# Designing a minibinder for a LysM domain-containing protein

The target is a LysM domain-containing protein from a termite gut metagenome.

Target sequence: MKKVAVLSNQTLYDLAVQHYGTVEATGELFALNPDIRNTPEREDFCFDLPIQPGEIVMNEESRLIKKNRVKELSDKEITTWQEL

Starting minibinder: MDERLEKIIKEGEKEFDKLIDKAEKEGVKVNVKKIKREFRRAFRRIVLRVFKKLKDVGLSKEDIDEILKEMQKQMLKVLEAIVKLAHQQ

Computed backbone of the complex, before any changes:
């Protein structure tokens, strides 16, 4: 397990792409981070809204990791949320 | 608009419509028109945002296509879960 940063305007999908190279990891990330919150905070967590910036836990040994894609993304920031 | 991107979006919309139509035939009474409209909008919005960002950061075309297809599958799973919850009412 390792800690990774949550950036502004970053959704859980963005974190899955950034650190695993695939959105298939969204469920694993959610399970590993039961205290995860949106920003602004909501009653129900919403997967397509931004995550509160800070840190989350990932499994750096997960079989879901697409190593080729993660290497290509290692110096990029995957942040896709835009307000209207 | 990239033709491959538009194809992925349209294929996803077709799969969403099939899932919702099947649920309606099985007696699940959800607001079919609202769910189709809202889910199509959300899917299209998310895919376009992810596509633009991945292209801007220089990811290969092959990896971008694979990620978008994975996103289509993941969002179909979300829709399936929503329909199942509605069925349990």
């Amino acid at each position: 397990m390792k800690k990774v940063a949550v950036l502004s305007n970053q959704t859980l999908y963005d974190l899955a792409v950034q650190h695993y190279g695939t959105v298939e990891a969204t469920g694993e990330l959610f399970a590993l981070n039961p205290d995860i919150r949106n920003t602004p905070e909501r009653e129900d967590f919403c997967f397509d809204l931004p995550i509160q910036p800070g840190e989350i836990v990932m499994n750096e040994e997960s079989r879901l990791i697409k190593k080729n894609r993660v290497k290509e993304l290692s110096d990029k920031e995957i942040t896709t949320w835009q307000e209207l | 608009m990239d033709e491959r991107l538009e194809k992925i979006i349209k294929e996803g919309e077709k799969e969403f419509d099939k899932l919702i139509d099947k649920a309606e035939k099985e007696g699940v009474k959800v607001n079919v028109k609202k769910i189709k409209r809202e889910f199509r909008r959300a899917f299209r919005r998310i895919v376009l945002r992810v596509f633009k960002k991945l292209k801007d950061v220089g990811l290969s075309k092959e990896d971008i296509d694979e990620i978008l297809k994975e996103m289509q599958k993941q969002m179909l799973k979300v829709l399936e879960a929503i329909v199942k919850l509605a069925h349990q009412q």

All structures and binding effects described here come from computation, not measurement.

## Trial 1: V57S

What happens when Val57, in the binder's second helix, becomes serine? Predicted binding is weaker than for the parent, the best design so far, which here is the starting one. Valine rests against the target's Lys76 and Ile78, and a smaller, polar serine probably covers them less well. The variant has no reliably modelled pose and is dropped.

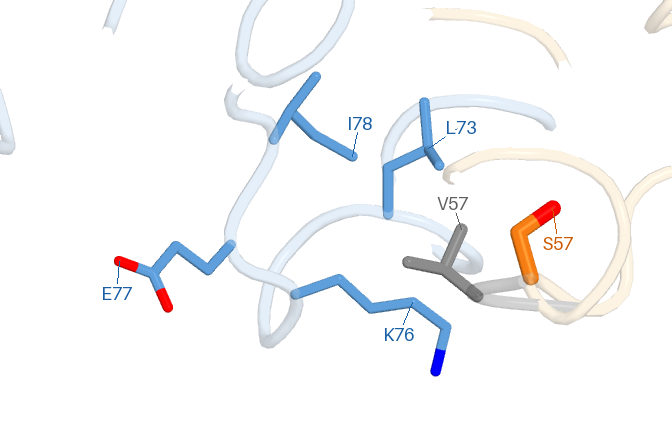
V57S near the target's Leu73, Lys76, Glu77 and Ile78, with the old side chain gray, the new one orange and target residues blue. In every panel, a dashed line is a polar contact in that particular model; the text goes by what most predictions agree on, which may be fewer bonds.

## Trial 2: L59M

How does methionine compare with leucine at position 59, in a binder loop? It comes out ahead in the prediction. Leucine touches the target's Glu72 and Leu73; methionine keeps both and also reaches Arg69, plausibly because its chain is longer and more flexible. Elsewhere, binder Gln74 gains a hydrogen bond to target Thr26. L59M joins the parent.

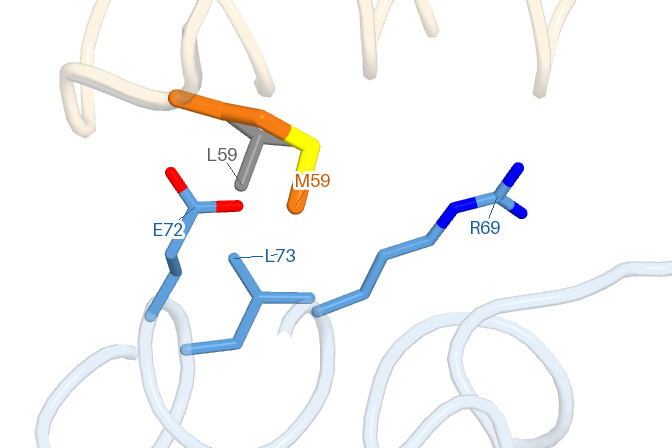
L59M beside the target's Arg69, Glu72 and Leu73.

## Trial 3: V57S

With Met59 in place, what does serine do at binder position 57? Predicted affinity decreases sharply. Valine's packing on the target's Lys76 and Ile78 again gives way to an uncertain pose, which suggests that this spot needs nonpolar bulk with either residue at 59. Val57 stays.

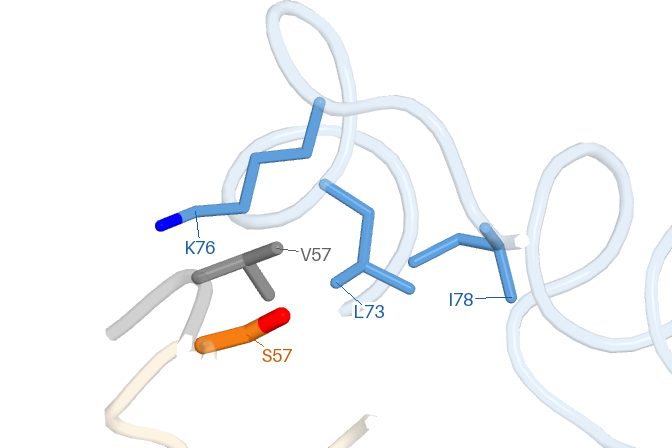
V57S with the target's Leu73, Lys76 and Ile78.

## Trial 4: K53F

Can phenylalanine stand in for Lys53 in the binder's second helix? The change is computed to be strongly unfavorable and is discarded. Lysine lays its carbon chain on the target's Ile78 and Thr80 and hydrogen-bonds to the backbone of Glu77. A rigid ring cannot donate that bond and may fit poorly, though there is no dependable pose to check.

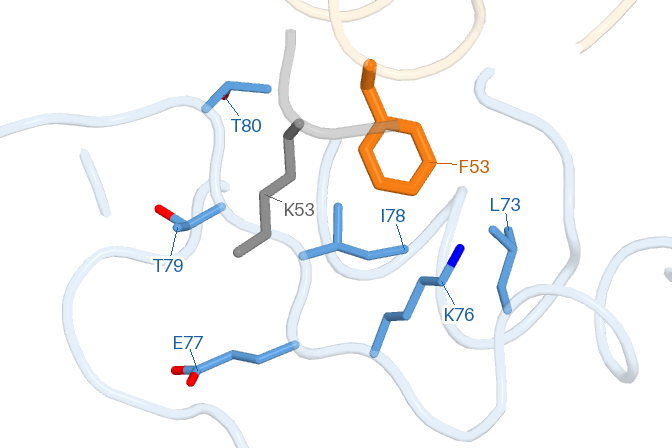
K53F among the target's Leu73 and residues Lys76 through Thr80.

## Trial 5: L54W and M75W

What about tryptophans at both 54 and 75, in the binder's second and third helices? The pair falls far behind in the prediction and is not kept. Leu54 only grazes the target's Val17, Leu73 and Ile78, as Met75 does Tyr13. Light contact need not mean room for a large ring, but with two changes and no trustworthy pose, neither can be singled out.

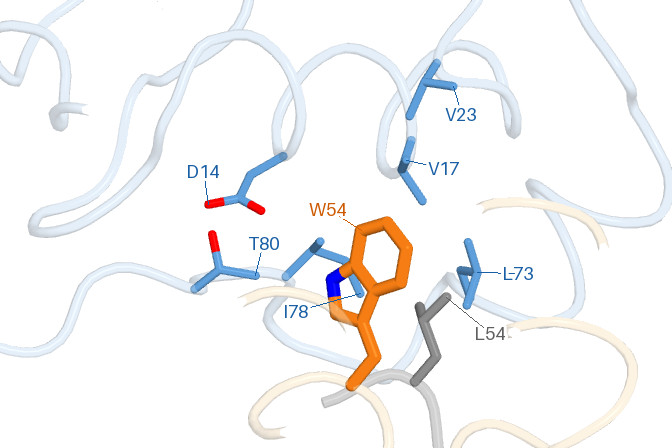
L54W with the target's Asp14, Val17, Val23, Leu73, Ile78 and Thr80.

## Trial 6: I67S and V78F

How does the binder's third helix take serine at 67 together with phenylalanine at 78? This variant underperforms badly in silico, with no settled pose, and the parent stands. Ile67 packs against the target's Val17 and Arg69, while Val78 has no consistent partner. Stripping nonpolar surface from position 67 is a plausible cause, although the new ring may contribute.

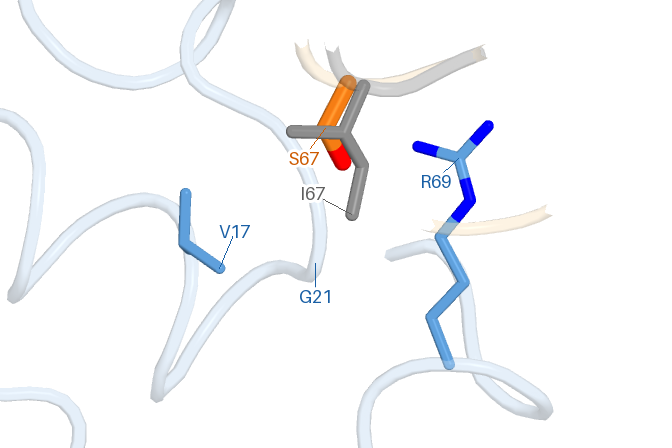
I67S, with the variant laid onto the parent's pose, near the target's Val17, Gly21 and Arg69.

## Trial 7: I46M and K53I

What follows when Ile46 becomes methionine and Lys53 becomes isoleucine, both in the binder's second helix? Predicted binding is much weaker, so neither is kept. In the parent, Ile46 leans on target Asp48, and Lys53 meets Glu77, Ile78 and Thr80. Isoleucine lacks lysine's reach and amino group, but the pose is unresolved and the two effects cannot be separated.

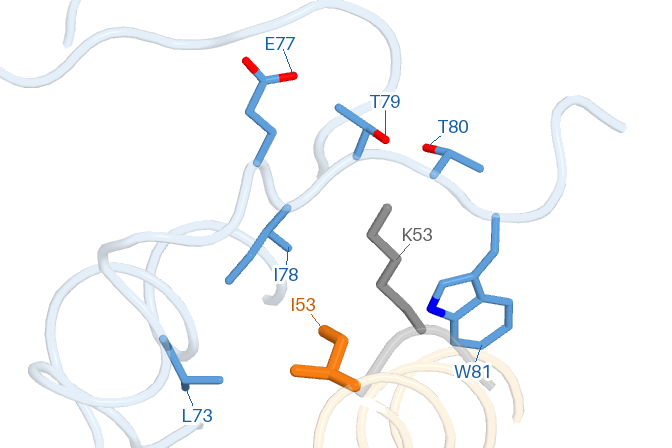
K53I with the target's Leu73 and residues Glu77 through Trp81.

## Trial 8: E70D

Does it matter whether position 70, in the binder's third helix, is glutamate or aspartate? Predicted affinity drops steeply with aspartate. Glu70 hydrogen-bonds to the target's Thr22, forms a salt bridge with Arg69 and lies against Glu24 despite their like charges. Aspartate keeps the charge but is one carbon shorter, so reach probably matters, although its pose is uncertain. Glu70 stays.

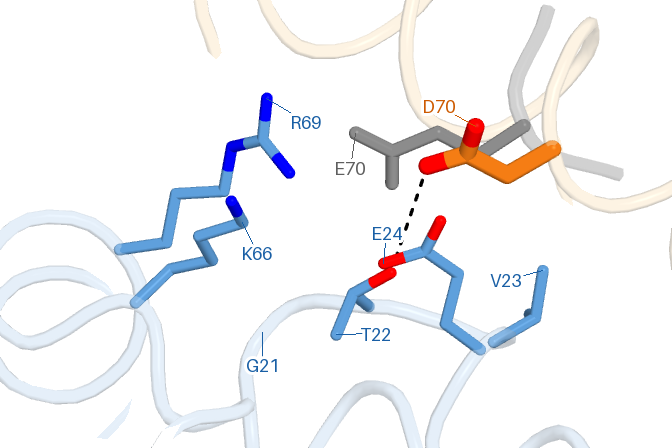
E70D with the target's Gly21, Thr22, Val23, Glu24, Lys66 and Arg69.

## Trial 9: R49L

How does leucine fare in place of Arg49 in the binder's second helix? It comes out far behind in the prediction and is rejected. Arginine lies along the target's Thr80 and Trp81 and hydrogen-bonds to the backbone of Gln82. Leucine is shorter and its side chain cannot make that bond, which may be why no convincing pose emerges.

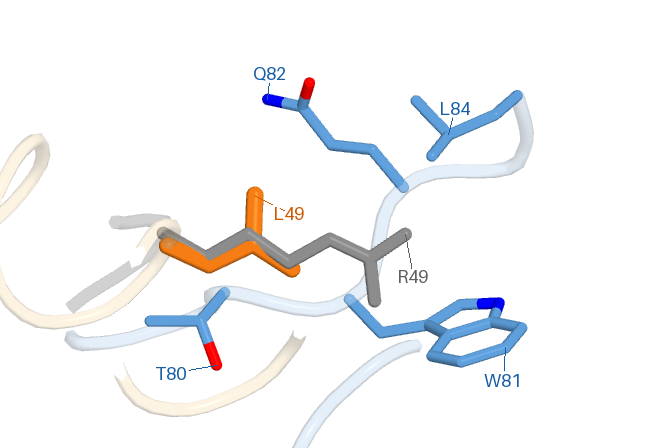
R49L near the target's Thr80, Trp81, Gln82 and Leu84.

## Trial 10: L54Q

What does glutamine do at binder position 54? The change is computed to be highly unfavorable and leaves the pose in doubt. Leucine's faint contacts with the target's Val17, Leu73 and Ile78 hardly explain so large an effect. Perhaps its size and nonpolar character suit that patch or support the binder's own fold, which would also fit the earlier tryptophan variant. Leu54 remains.

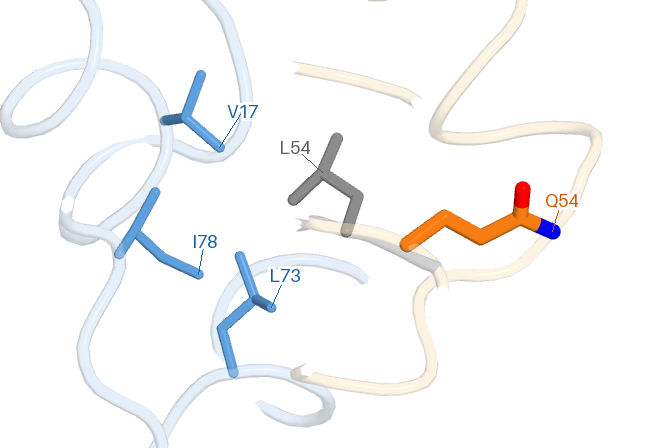
L54Q, with the variant laid onto the parent's pose, beside the target's Val17, Leu73 and Ile78.

## Trial 11: K53E and E70L

What if the binder's Lys53 becomes glutamate while its Glu70 becomes leucine? Predicted binding weakens greatly, and the pair is set aside. Glutamate cannot donate lysine's hydrogen bond to the target's Glu77 backbone, and leucine cannot reproduce the polar links to Thr22 and Arg69. Either loss could be responsible, and the modelled pose is too uncertain to help.

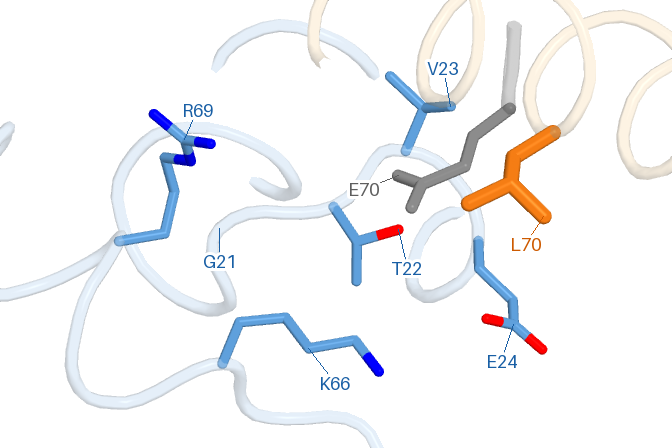
E70L with the target's Gly21, Thr22, Val23, Glu24, Lys66 and Arg69.

## Trial 12: M59V

How does valine serve at position 59 in the binder's loop? It underperforms the parent in silico. Of methionine's partners on the target, Arg69, Glu72 and Leu73, it retains only Glu72. Binder Val57 also loses target Ile78, and binder Gln74 loses its hydrogen bond to Thr26. The order of methionine, then leucine, then valine suggests that reach counts here. Met59 stays.

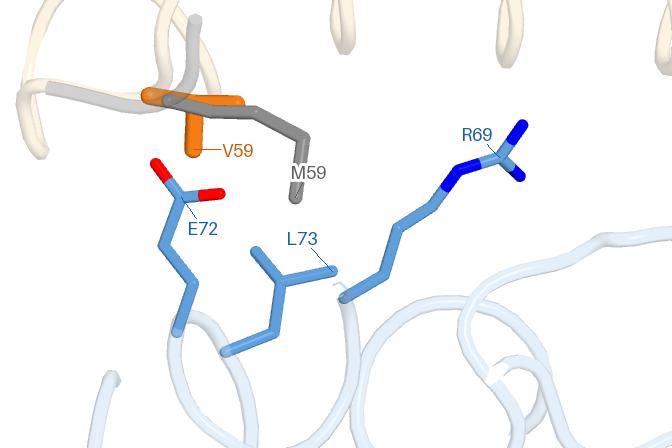
M59V beside the target's Arg69, Glu72 and Leu73.

## Trial 13: I67Y

What is the effect of tyrosine at 67, in the binder's third helix? Predicted affinity decreases, and Ile67 is retained. Tyrosine keeps isoleucine's contact with target Arg69 but loses Val17, and the binder shifts. Its Gln74 and Met75 gain packing on the target's Glu24 and Tyr13, respectively. However, its Arg49 and Lys53 lose their hydrogen bonds to the target backbone, and Lys53 leaves Ile78. The ring seems too bulky for the original arrangement.

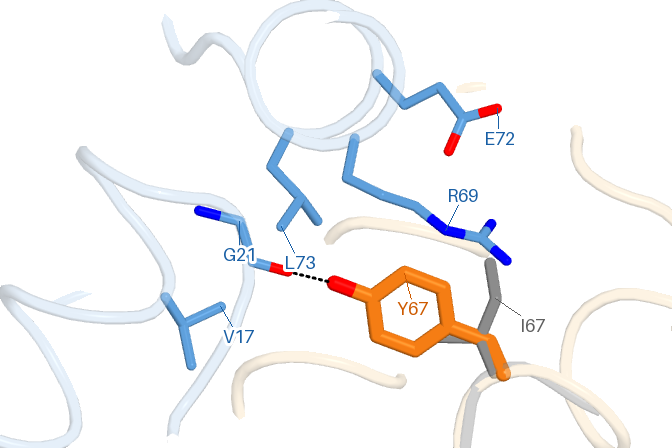
I67Y, with the old binder laid onto the new pose, near the target's Val17, Gly21, Arg69, Glu72 and Leu73.

## Trial 14: K53R

Is arginine interchangeable with lysine at binder position 53? The swap comes out far behind in the prediction, without a reliable pose, so Lys53 stays. Arginine is also positive and can donate hydrogen bonds, so those properties are not enough. Taken with the other replacements here, this suggests that lysine's slender shape suits the target's Glu77, Ile78 and Thr80.

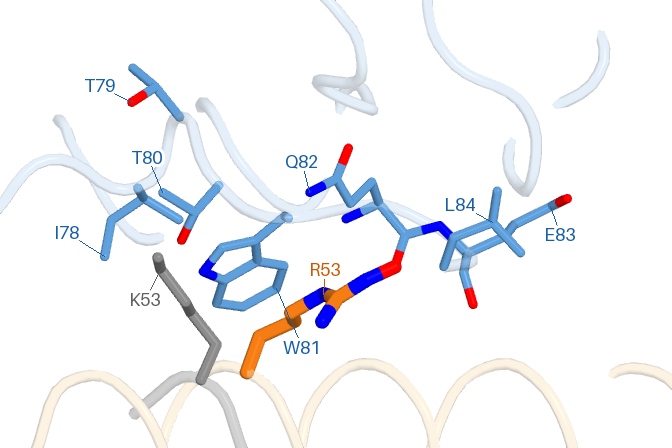
K53R along target residues Ile78 through Leu84.

## Trial 15: D63Y

What happens with tyrosine in place of Asp63 in the binder's third helix? The change is computed to be unfavorable and is not kept. Aspartate touches target Arg69 and sits near the like-charged Glu72. Tyrosine removes that repulsion and packs on Asn68, Arg69 and Glu72, but binder Gln74 loses its hydrogen bond to target Thr26. That loss, or the missing negative charge beside Arg69, may outweigh the added packing.

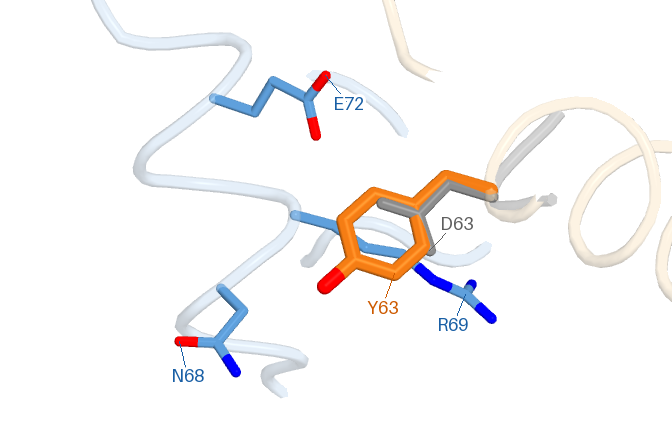
D63Y against the target's Asn68, Arg69 and Glu72.

## Trial 16: V57A and E70D

How does the binder fare with alanine at 57 and aspartate at 70? Predicted binding is far weaker, no clear pose results, and the parent is retained. Both changes shorten a side chain, one facing the target's Lys76 and Ile78, the other Thr22, Glu24 and Arg69. E70D alone already carries a large penalty, so this trial says little about alanine.

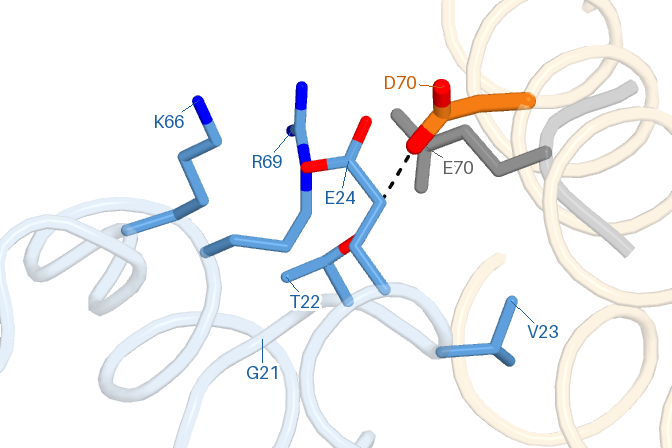
E70D with the target's Gly21, Thr22, Val23, Glu24, Lys66 and Arg69.

## Trial 17: V78E

What does glutamate do in place of Val78, in the binder's third helix? Predicted affinity increases. Valine makes no lasting contact with the target, whereas glutamate hydrogen-bonds to Tyr13 and packs against Tyr13 and Phe47. Its longer chain apparently reaches these rings while offering an acceptor to the tyrosine hydroxyl. V78E is carried forward.

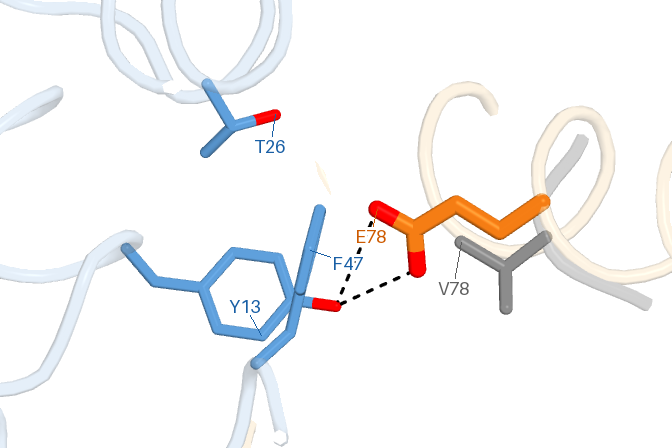
V78E near the target's Tyr13, Thr26 and Phe47.

## Trial 18: A42R and M75R

What about arginines at 42 and 75, in the binder's second and third helices? Together they outperform the parent by a wide margin in silico, and both are kept. Ala42 only brushes target Asp48, and Met75 only brushes Tyr13. Now both arginines form salt bridges with Asp48, and Arg75 also packs on Tyr13 and Asp48.

Nearby, binder Arg45 gives up its salt bridge with Asp48 and settles on target Trp81, while binder Arg49 moves its packing from Trp81 to Gln82. Binder Glu70 adds packing on target Thr22. The new charge pairing probably outweighs the proximity of binder Arg42 to the target's own Arg42, but neither change can be credited alone.

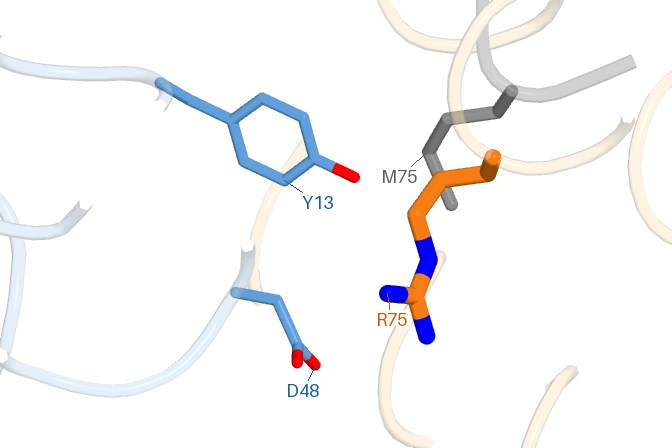
M75R with the target's Tyr13 and Asp48.

## What this target wants from a binder

The best design overall carries A42R, L59M, M75R and V78E. It has a confidently modelled interface and far stronger predicted binding than the starting design.

Final sequence: MDERLEKIIKEGEKEFDKLIDKAEKEGVKVNVKKIKREFRRRFRRIVLRVFKKLKDVGMSKEDIDEILKEMQKQRLKELEAIVKLAHQQ

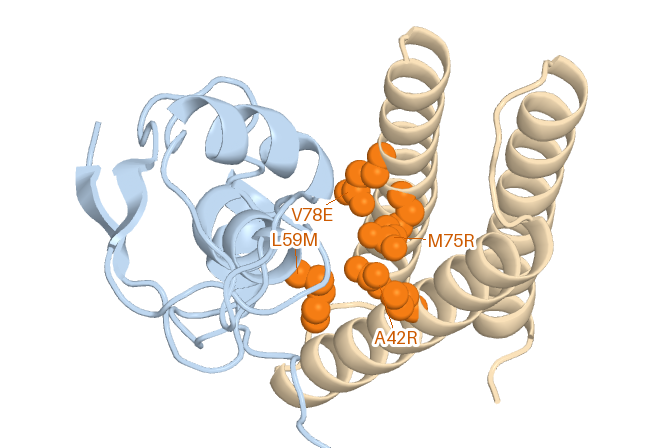
The whole final complex, with the target pale blue, the binder pale orange and side chains that differ from the start as orange spheres.

Around the target's Asp48, Tyr13 and Phe47, the predictions favor long, charged side chains on the binder: the arginine pair at 42 and 75 for Asp48, and Glu78 for the rings. Binder Gln74 adds packing here and hydrogen-bonds to target Thr26.

Along the target's stretch from Lys76 to Gln82, they favor Arg49 for its backbone hydrogen bond, Val57 for nonpolar cover, and lysine specifically at 53. In the final model Lys53 still packs on Ile78 and Thr80, though its bond to Glu77 is absent.

Near the target's Val17 and Leu73, the preference is for aliphatic side chains of the right size: the binder's Leu54, Ile67 and flexible Met59. Target Arg69 is met by the binder's acidic Asp63, Glu66 and Glu70, with the full length of Glu70 also reaching Thr22.

The predictions argue against shortening binder positions 49, 59 or 70, putting polar residues at 54 or 57, and placing aromatic rings at 53, 63 or 67. Even swaps that preserve charge are computed to be costly at 53 and 70, so a side chain appears to need the right length and shape as well.